# A helical minibinder against an Entamoeba TLDc domain-containing protein

The starting design is a 90-residue minibinder that lays its second and third helices against a TLDc domain-containing protein from Entamoeba. None of these binders has been made or assayed; structures and outcomes alike are computed.

Target sequence: MSECIIFDSDLQGWNKEEFCKSILNKSYLSFYIQTNSNLVFGFHLTKSIKIIDYYSYDSQLSFFLYFPNKKQLPSNPMNQWIGICIPTEERNTLFHLGMNDFESDVNFLTIRNTKLFSRVHLLDDFFLLEEGDILPEMEFQILRLIVIQVL

Starting binder: MTERLKKLRKRADELAEELERESKKSPALRDLYEKFMTMNRLYRRFYDRYMGPGGSLSPEQIKAVEDWYERWIEINERKLKRLKKELAEQ

Backbone model:
Amino acid sequence: MSECIIFDSDLQGWNKEEFCKSILNKSYLSFYIQTNSNLVFGFHLTKSIKIIDYYSYDSQLSFFLYFPNKKQLPSNPMNQWIGICIPTEERNTLFHLGMNDFESDVNFLTIRNTKLFSRVHLLDDFFLLEEGDILPEMEFQILRLIVIQVL
Amino acid sequence: MTERLKKLRKRADELAEELERESKKSPALRDLYEKFMTMNRLYRRFYDRYMGPGGSLSPEQIKAVEDWYERWIEINERKLKRLKKELAEQ
């Protein structure tokens, strides 16, 4: 097993084009999100993102809490509808993580430029979080995004 | 649709009705209602697509989906109970 940092916002900034170049067409990516309240959480993709503006679904997507407490969240049996979307018309949004419900998107996580608010929505409903699990607030500023390829 | 899922849907419907009535009493209860309805719509569309006629889920996958739905309903019942108690203590 090897781990390679393929994107780090502290080094590469918040340029969406650089983000896309770093992550497209790569498999086994772990995303680590550090908030302005010093929480760290993230998710792991097993499949690559090959197309923008459409959801790239990954039935093996996993979500995790990392700091202050590490916890792997339970696998949602509906993961085949969960995916990541990089929206070109939302210039300040790096990506959405969510489900397509045919009539609209239901995004559980939206990561935006550090100067804007990122959002968590329905995370505790979708992943069945327990009392005591420490979550980001519904709106937060992201301080750092790190993407690691785990081969 | 399994008999278990039919019972779970009825339980979710009863919770939705109570949440609708309670949603008028506070912003927190309204937020809970709106979130519950959004997620329940998603879950029902999933069940209709994958567990109905022509569905492709194995018996093990069906049980996992039913267990998840049941646990989710229980969590929301507890959230409603807690918020009603907090409101009554004001």

On binder helix 2, Met39 and Leu42 meet a largely nonpolar patch that includes target Val106, Leu122 and Phe126, while binder Phe46 and Tyr50 lean on a target loop at Gln80 and Trp81. On helix 3, Trp68 and Trp72 rest against target Leu128. Binder Arg45, Arg71 and Lys79 pair with nearby acidic side chains.

Each round makes one or two replacements in the reference, meaning the best design so far.

## Helix 2 and its surroundings

Q: In round 1, is Tyr50 to Leu affinity-enhancing, affinity-reducing or neutral?

A: Neutral, by prediction, so the start remains the reference. On helix 2, tyrosine touches target Gln80 and Trp81 and hydrogen-bonds to the latter. Leucine keeps only the packing on Trp81, which suggests that the bond is dispensable in this design.

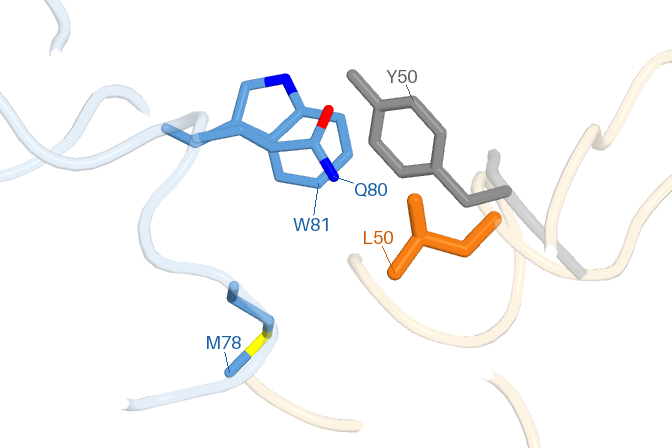
Tyr50 to Leu near target Met78, Gln80 and Trp81, with the old side chain gray, the new one orange and target residues blue. Only one of the repeated predictions is pictured each time, with dashes for its possible hydrogen bonds; the text counts only contacts that most of the models share.

Q: With Met39 to Tyr and Lys79 to Arg, does the round 2 variant bind more tightly than the reference?

A: No, predicted binding is essentially unchanged, and neither is kept. Tyr39 stays against target Asp125 and Phe126 but leaves Leu122. Arg79 retains lysine's salt bridge to target Asp125 and trades the one to Asp124 for a backbone hydrogen bond. Preserving the positive charge plausibly suits this acidic spot.

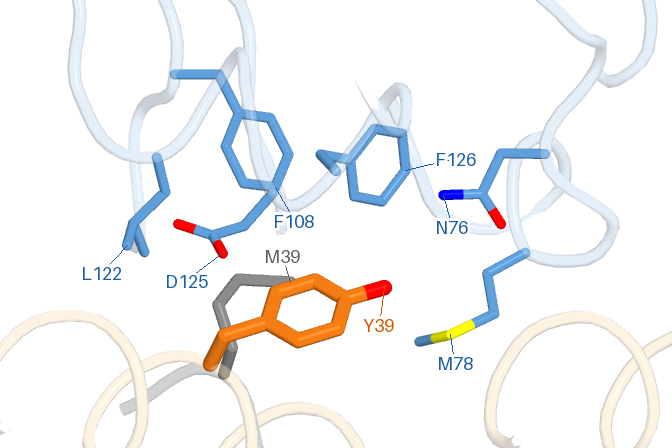
Met39 to Tyr near target Leu122, Asp125 and Phe126.

Q: Which label fits Arg49 to Gln in round 3: beneficial, detrimental or neutral?

A: Neutral, as modelled, and Arg49 stays. This helix 2 arginine only grazes target Trp81. Glutamine settles against the ring, with no apparent benefit.

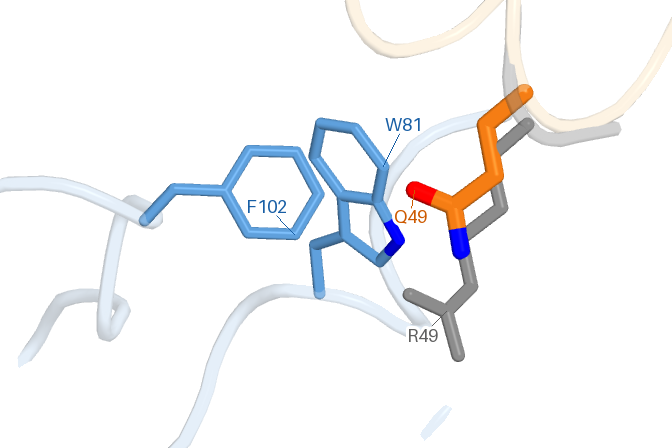
Arg49 to Gln beside target Trp81 and Phe102.

Q: Is binding enhanced by Tyr47 to Gln in round 4?

A: Yes, it is predicted to be enhanced, and Gln47 enters the reference. Neither side chain at this helix 2 position makes lasting contact with the target. Binder Val65 and Trp68 newly reach target Met78 while other packing fades, so the effect may be indirect; the contacts do not clearly explain it.

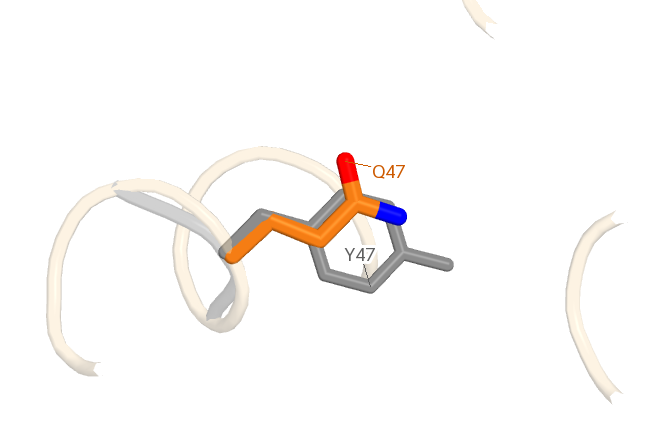
Tyr47 to Gln, with no target residue near enough to draw.

Q: How would binding shift with Phe46 to Tyr in round 5?

A: It is predicted to strengthen, and Tyr46 is carried forward. The ring still lies against target Met78, Gln80 and Trp81, and the residue now hydrogen-bonds to Gln80. The added hydroxyl likely supplies a polar contact at no cost in aromatic packing.

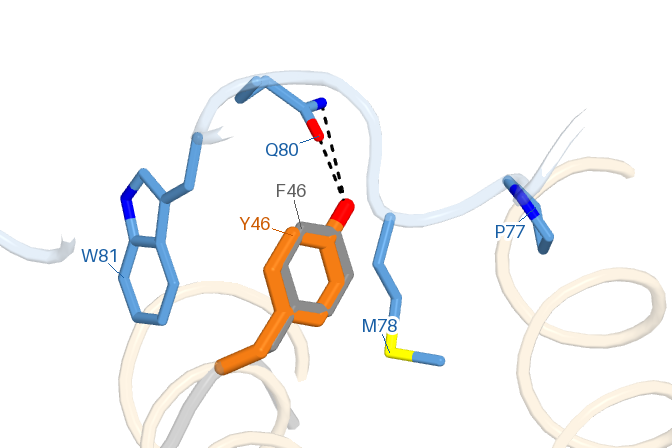
Phe46 to Tyr among target Pro77, Met78, Gln80 and Trp81.

Q: In round 6, do Thr38 to Ile and Tyr43 to Val undermine what the reference does well?

A: No, they are predicted to build on it, and both are kept. On helix 2, position 38 shifts from target Val106 to Leu122, a natural partner for nonpolar isoleucine. Val43 still touches target Met78 but lacks tyrosine's hydrogen bond to the Asp125 backbone.

Elsewhere, binder Trp68 gains a hydrogen bond to the backbone of target Phe126, and binder Lys35 a salt bridge to target Asp124. The smaller valine may let the helices settle differently, but neither replacement can be credited alone.

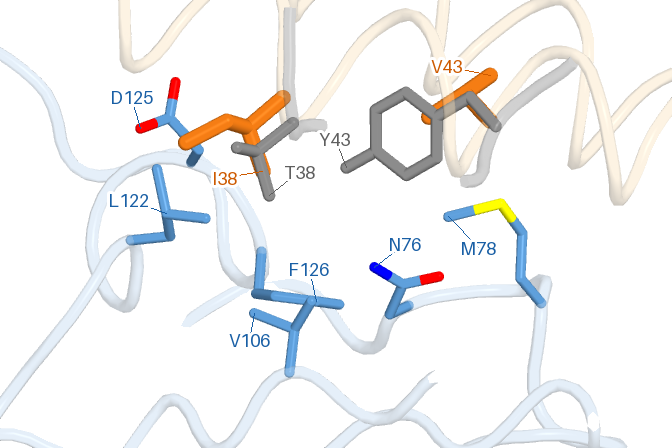
Thr38 to Ile and Tyr43 to Val near target Met78, Val106, Leu122 and Asp125.

## Across both contact helices

Q: How should Val65 to Ile in round 7 be classed for affinity?

A: As affinity-reducing, by prediction, so Val65 stays. Both side chains reach from helix 3 to target Pro77, but with isoleucine, binder Arg45 and Tyr46 lose contacts around target Gln80, Trp81 and Ser104. The extra bulk may nudge the target loop away.

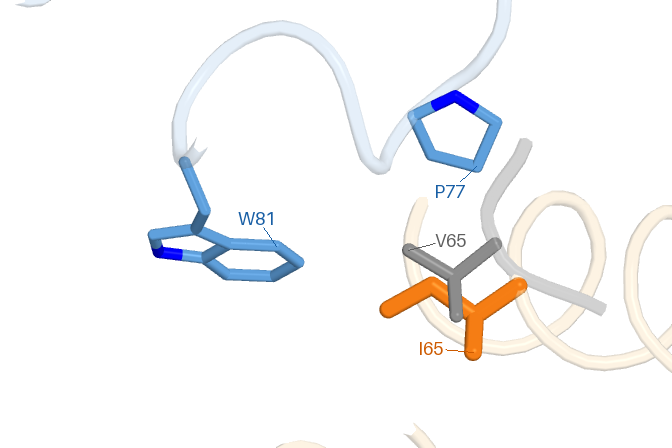
Val65 to Ile beside target Pro77 and Trp81.

Q: Does Lys79 to Ile in round 8 give tighter binding?

A: No; predicted binding is much weaker, and the reference stands. Lysine on helix 3 forms a salt bridge with target Asp124, which isoleucine cannot do. The variant has no reliably modelled placement, so blaming the lost charge is an inference.

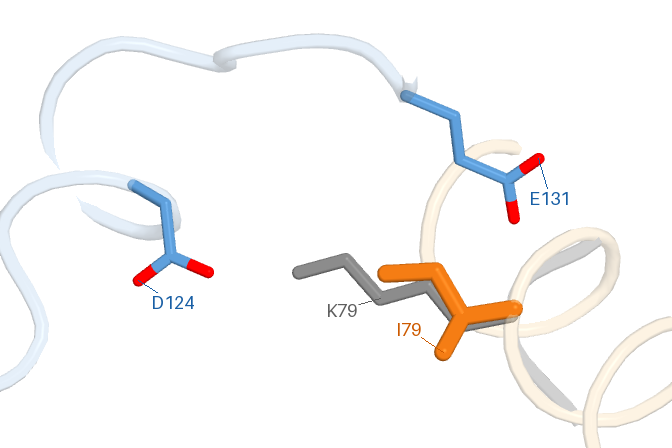
Lys79 to Ile, overlaid on the reference pose, near target Asp124 and Glu131.

Q: Are Met39 to Lys and Val43 to Thr, together in round 9, beneficial, detrimental or neutral?

A: Strongly detrimental, as computed, and both are dropped. In the reference, Met39 lies against target Asp125 and Phe126, and binder Val43 against target Met78. How the variant sits is uncertain. Burying a charge and a hydroxyl at these nonpolar positions is probably costly, though their shares cannot be separated.

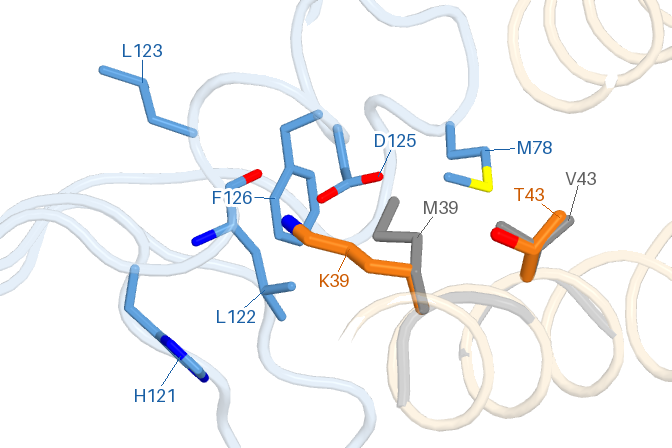
Met39 to Lys and Val43 to Thr, overlaid on the reference pose, near target Met78, Asp125 and Phe126.

Q: Do Tyr46 to Phe and Leu57 to Pro enhance binding in round 10?

A: No, predicted binding is diminished, and neither is kept. Phe46 holds its packing but gives up the hydrogen bond to target Gln80, and binder Tyr50 loses its bond to target Trp81. In a binder loop, Leu57 just brushes target Gln80, whereas proline makes no lasting contact. Round 5 points to the missing hydroxyl, although proline may contribute.

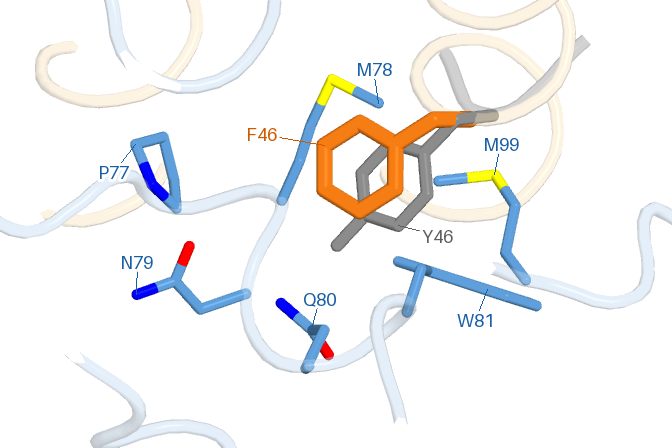
Tyr46 to Phe beside target Met78, Gln80 and Trp81.

Q: How would binding shift if the binder took on Lys79 to Phe in round 11?

A: It is expected to weaken greatly, so Lys79 stays. An uncharged ring cannot replace the salt bridge to target Asp124, and no trustworthy bound arrangement emerges. Taken with isoleucine and arginine, this suggests that the position needs a positive charge.

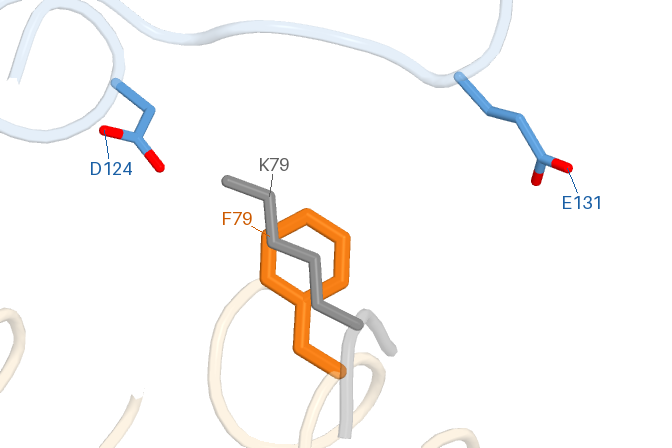
Lys79 to Phe near target Asp124 and Glu131.

Q: In round 12, do Tyr46 to Ala and Arg49 to Leu undermine the reference's strengths?

A: Yes, severely, according to the prediction, and both are discarded. Alanine still touches target Met78 and Trp81 but loses Gln80 entirely. Binder Arg49 by now rests on target Trp81, which leucine hardly reaches. Together the shorter side chains probably leave this loop poorly covered.

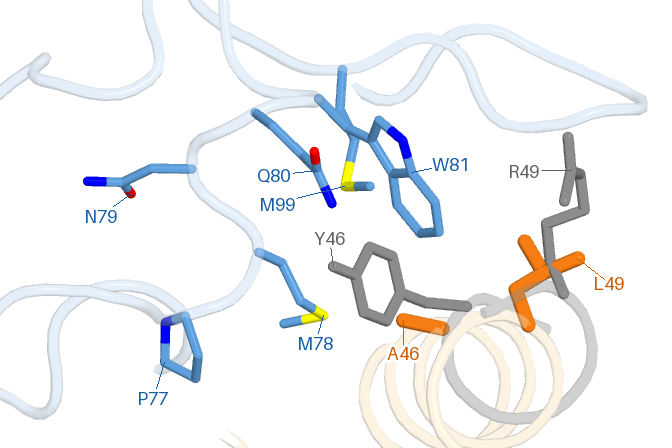
Tyr46 to Ala and Arg49 to Leu near target Met78, Gln80 and Trp81.

Q: Is Met39 to Tyr, alone in round 13, affinity-enhancing, affinity-reducing or neutral?

A: Affinity-reducing, as modelled, so Met39 stays. Tyrosine keeps contact with target Asp125 and Phe126, reaches Met78 and hydrogen-bonds to target Asn76. However, binder Trp68 loses its packing on target Met78 and its bond to the Phe126 backbone.

The ring may be crowding Trp68. That would fit the neutral round 2, when Trp68 had neither contact to lose, although Arg79 was also present then.

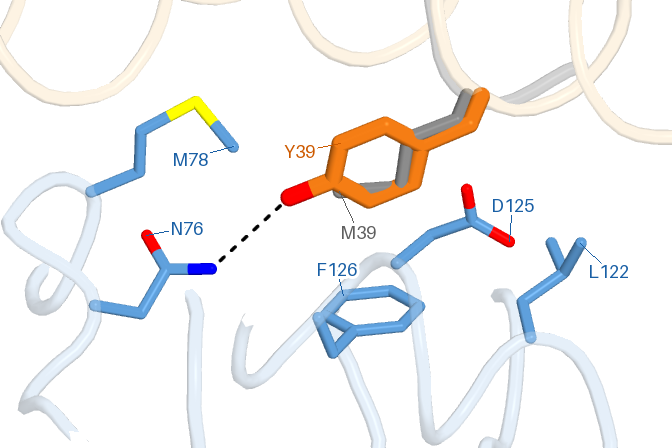
Met39 to Tyr among target Asn76, Met78, Asp125 and Phe126.

## The aromatic residues and their neighbours

Q: Does the Trp72 to Phe variant of round 14 bind more tightly than the reference?

A: No; predicted binding is weaker, and Trp72 stays. This helix 3 tryptophan spans target Asp125 and Leu128 and hydrogen-bonds to the aspartate. Phenylalanine, smaller and without a ring NH, keeps only the packing on Asp125. Binder Asn76 and Lys79 engage that aspartate instead, apparently without making up the loss.

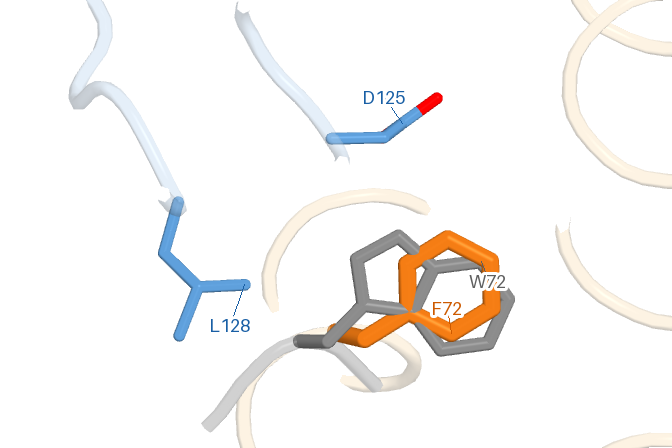
Trp72 to Phe beside target Asp125 and Leu128.

Q: Is Arg71 to Tyr in round 15 beneficial, detrimental or neutral?

A: Detrimental, by prediction, so Arg71 remains. Either residue on helix 3 touches target Leu128, but tyrosine forfeits the salt bridge to Glu130, and binder Trp68 loses its hold on target Phe126. Packing alone seems a poor substitute for the charge pair.

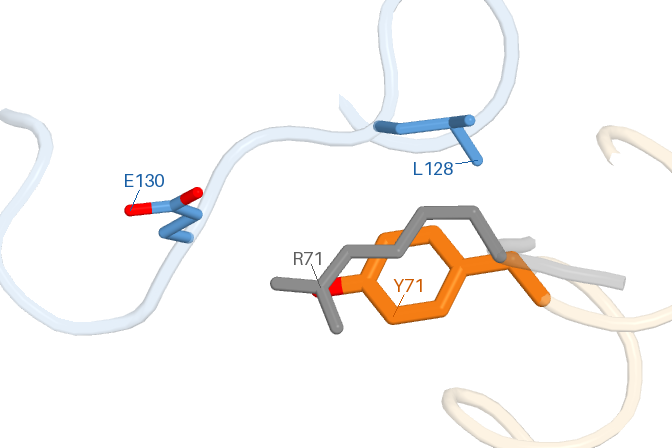
Arg71 to Tyr beside target Leu128 and Glu130.

Q: Is binding enhanced by Val43 to Tyr with Tyr46 to Phe in round 16?

A: No, it is computed to diminish, and the reference stands. Tyr43 regains its hydrogen bond to the backbone of target Asp125, while binder Phe46 lacks the one to target Gln80. The contacts that binder Lys35 and Trp68 gained in round 6 also vanish. These losses appear to outweigh the restored bond, and either replacement may contribute.

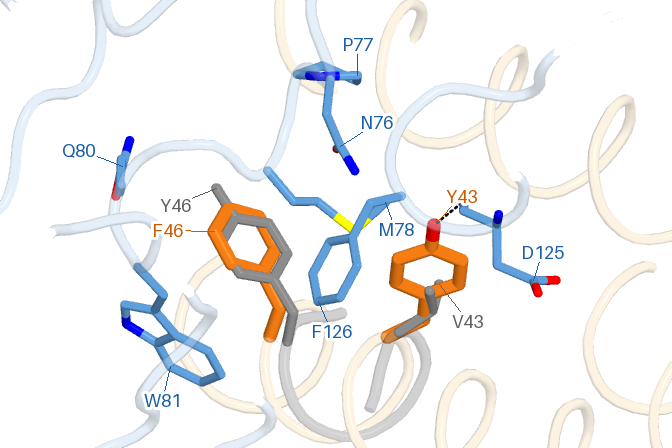
Val43 to Tyr and Tyr46 to Phe near target Met78, Gln80, Trp81 and Asp125.

Q: How would binding shift with Tyr46 to Phe and Trp72 to Phe in round 17?

A: It is predicted to weaken sharply, and neither is kept. Phe46 loses target Gln80 and touches Met99 instead. Binder Phe72 again loses target Leu128 and the hydrogen bond to Asp125. The drop exceeds that for Phe72 alone, suggesting that losses on the two helices accumulate.

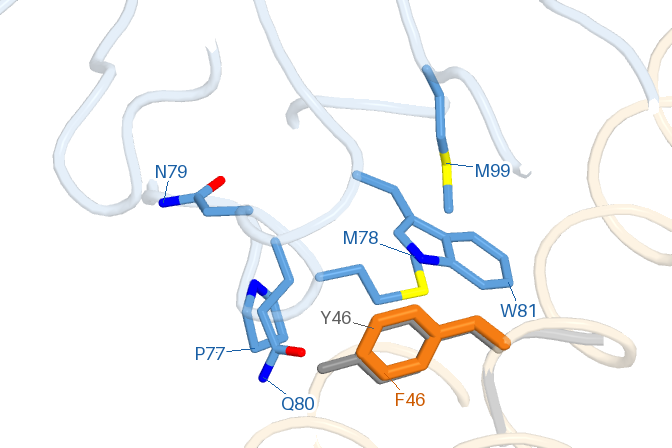
Tyr46 to Phe among target Met78, Gln80, Trp81 and Met99.

Q: Does Trp68 to Tyr in round 18 undermine what the reference does well?

A: No, it is predicted to keep pace, and Trp68 stays. Tyrosine on helix 3 still covers target Asn76, Pro77, Met78 and Leu128. It leaves target Phe126 and hydrogen-bonds to the Asp125 backbone instead, so another aromatic hydrogen-bond donor seems able to serve here.

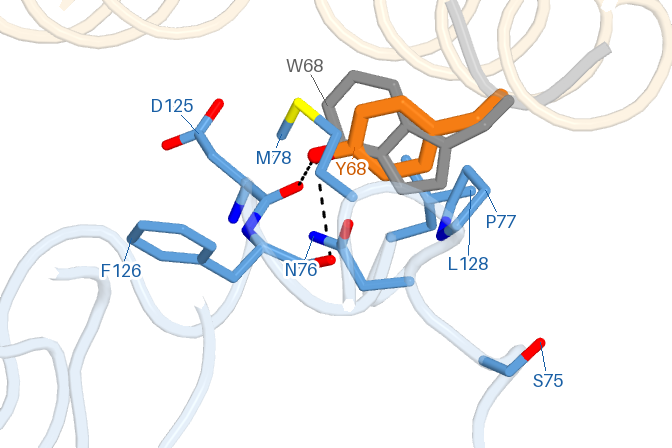
Trp68 to Tyr among target Asn76, Pro77, Met78, Asp125, Phe126 and Leu128.

## The whole interface

The best design is the round 6 variant, carrying Thr38 to Ile, Tyr43 to Val, Phe46 to Tyr and Tyr47 to Gln. It is predicted to bind far better than the start, with a confidently modelled interface.

Final binder: MTERLKKLRKRADELAEELERESKKSPALRDLYEKFMIMNRLVRRYQDRYMGPGGSLSPEQIKAVEDWYERWIEINERKLKRLKKELAEQ

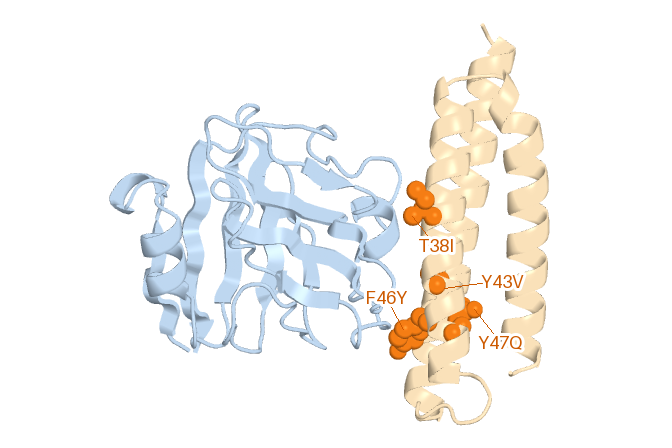
The final complex, with the target pale blue, the binder pale orange and side chains that differ from the start as orange spheres.

Against this target, the predictions favor aromatic side chains that both pack and hydrogen-bond: binder Tyr46 at target Gln80, binder Trp72 at target Asp125, and tryptophan or tyrosine at binder position 68. They also favor positive charges at binder positions 71 and 79, facing target Glu130 and Asp124.

Around these anchors, the preferred binder residues are nonpolar and modest in size: Met39, Val65, and Ile38 with Val43 as a pair. Glutamine is favored over tyrosine at position 47, away from direct contact, while positions 49 and 50 tolerate glutamine and leucine, respectively, in the starting design.

The predictions argue against nonpolar residues at binder position 79, tyrosine at 71, phenylalanine at 46 or 72, added bulk at 39 or 65, shortening 46 and 49 together, and making 39 and 43 polar together.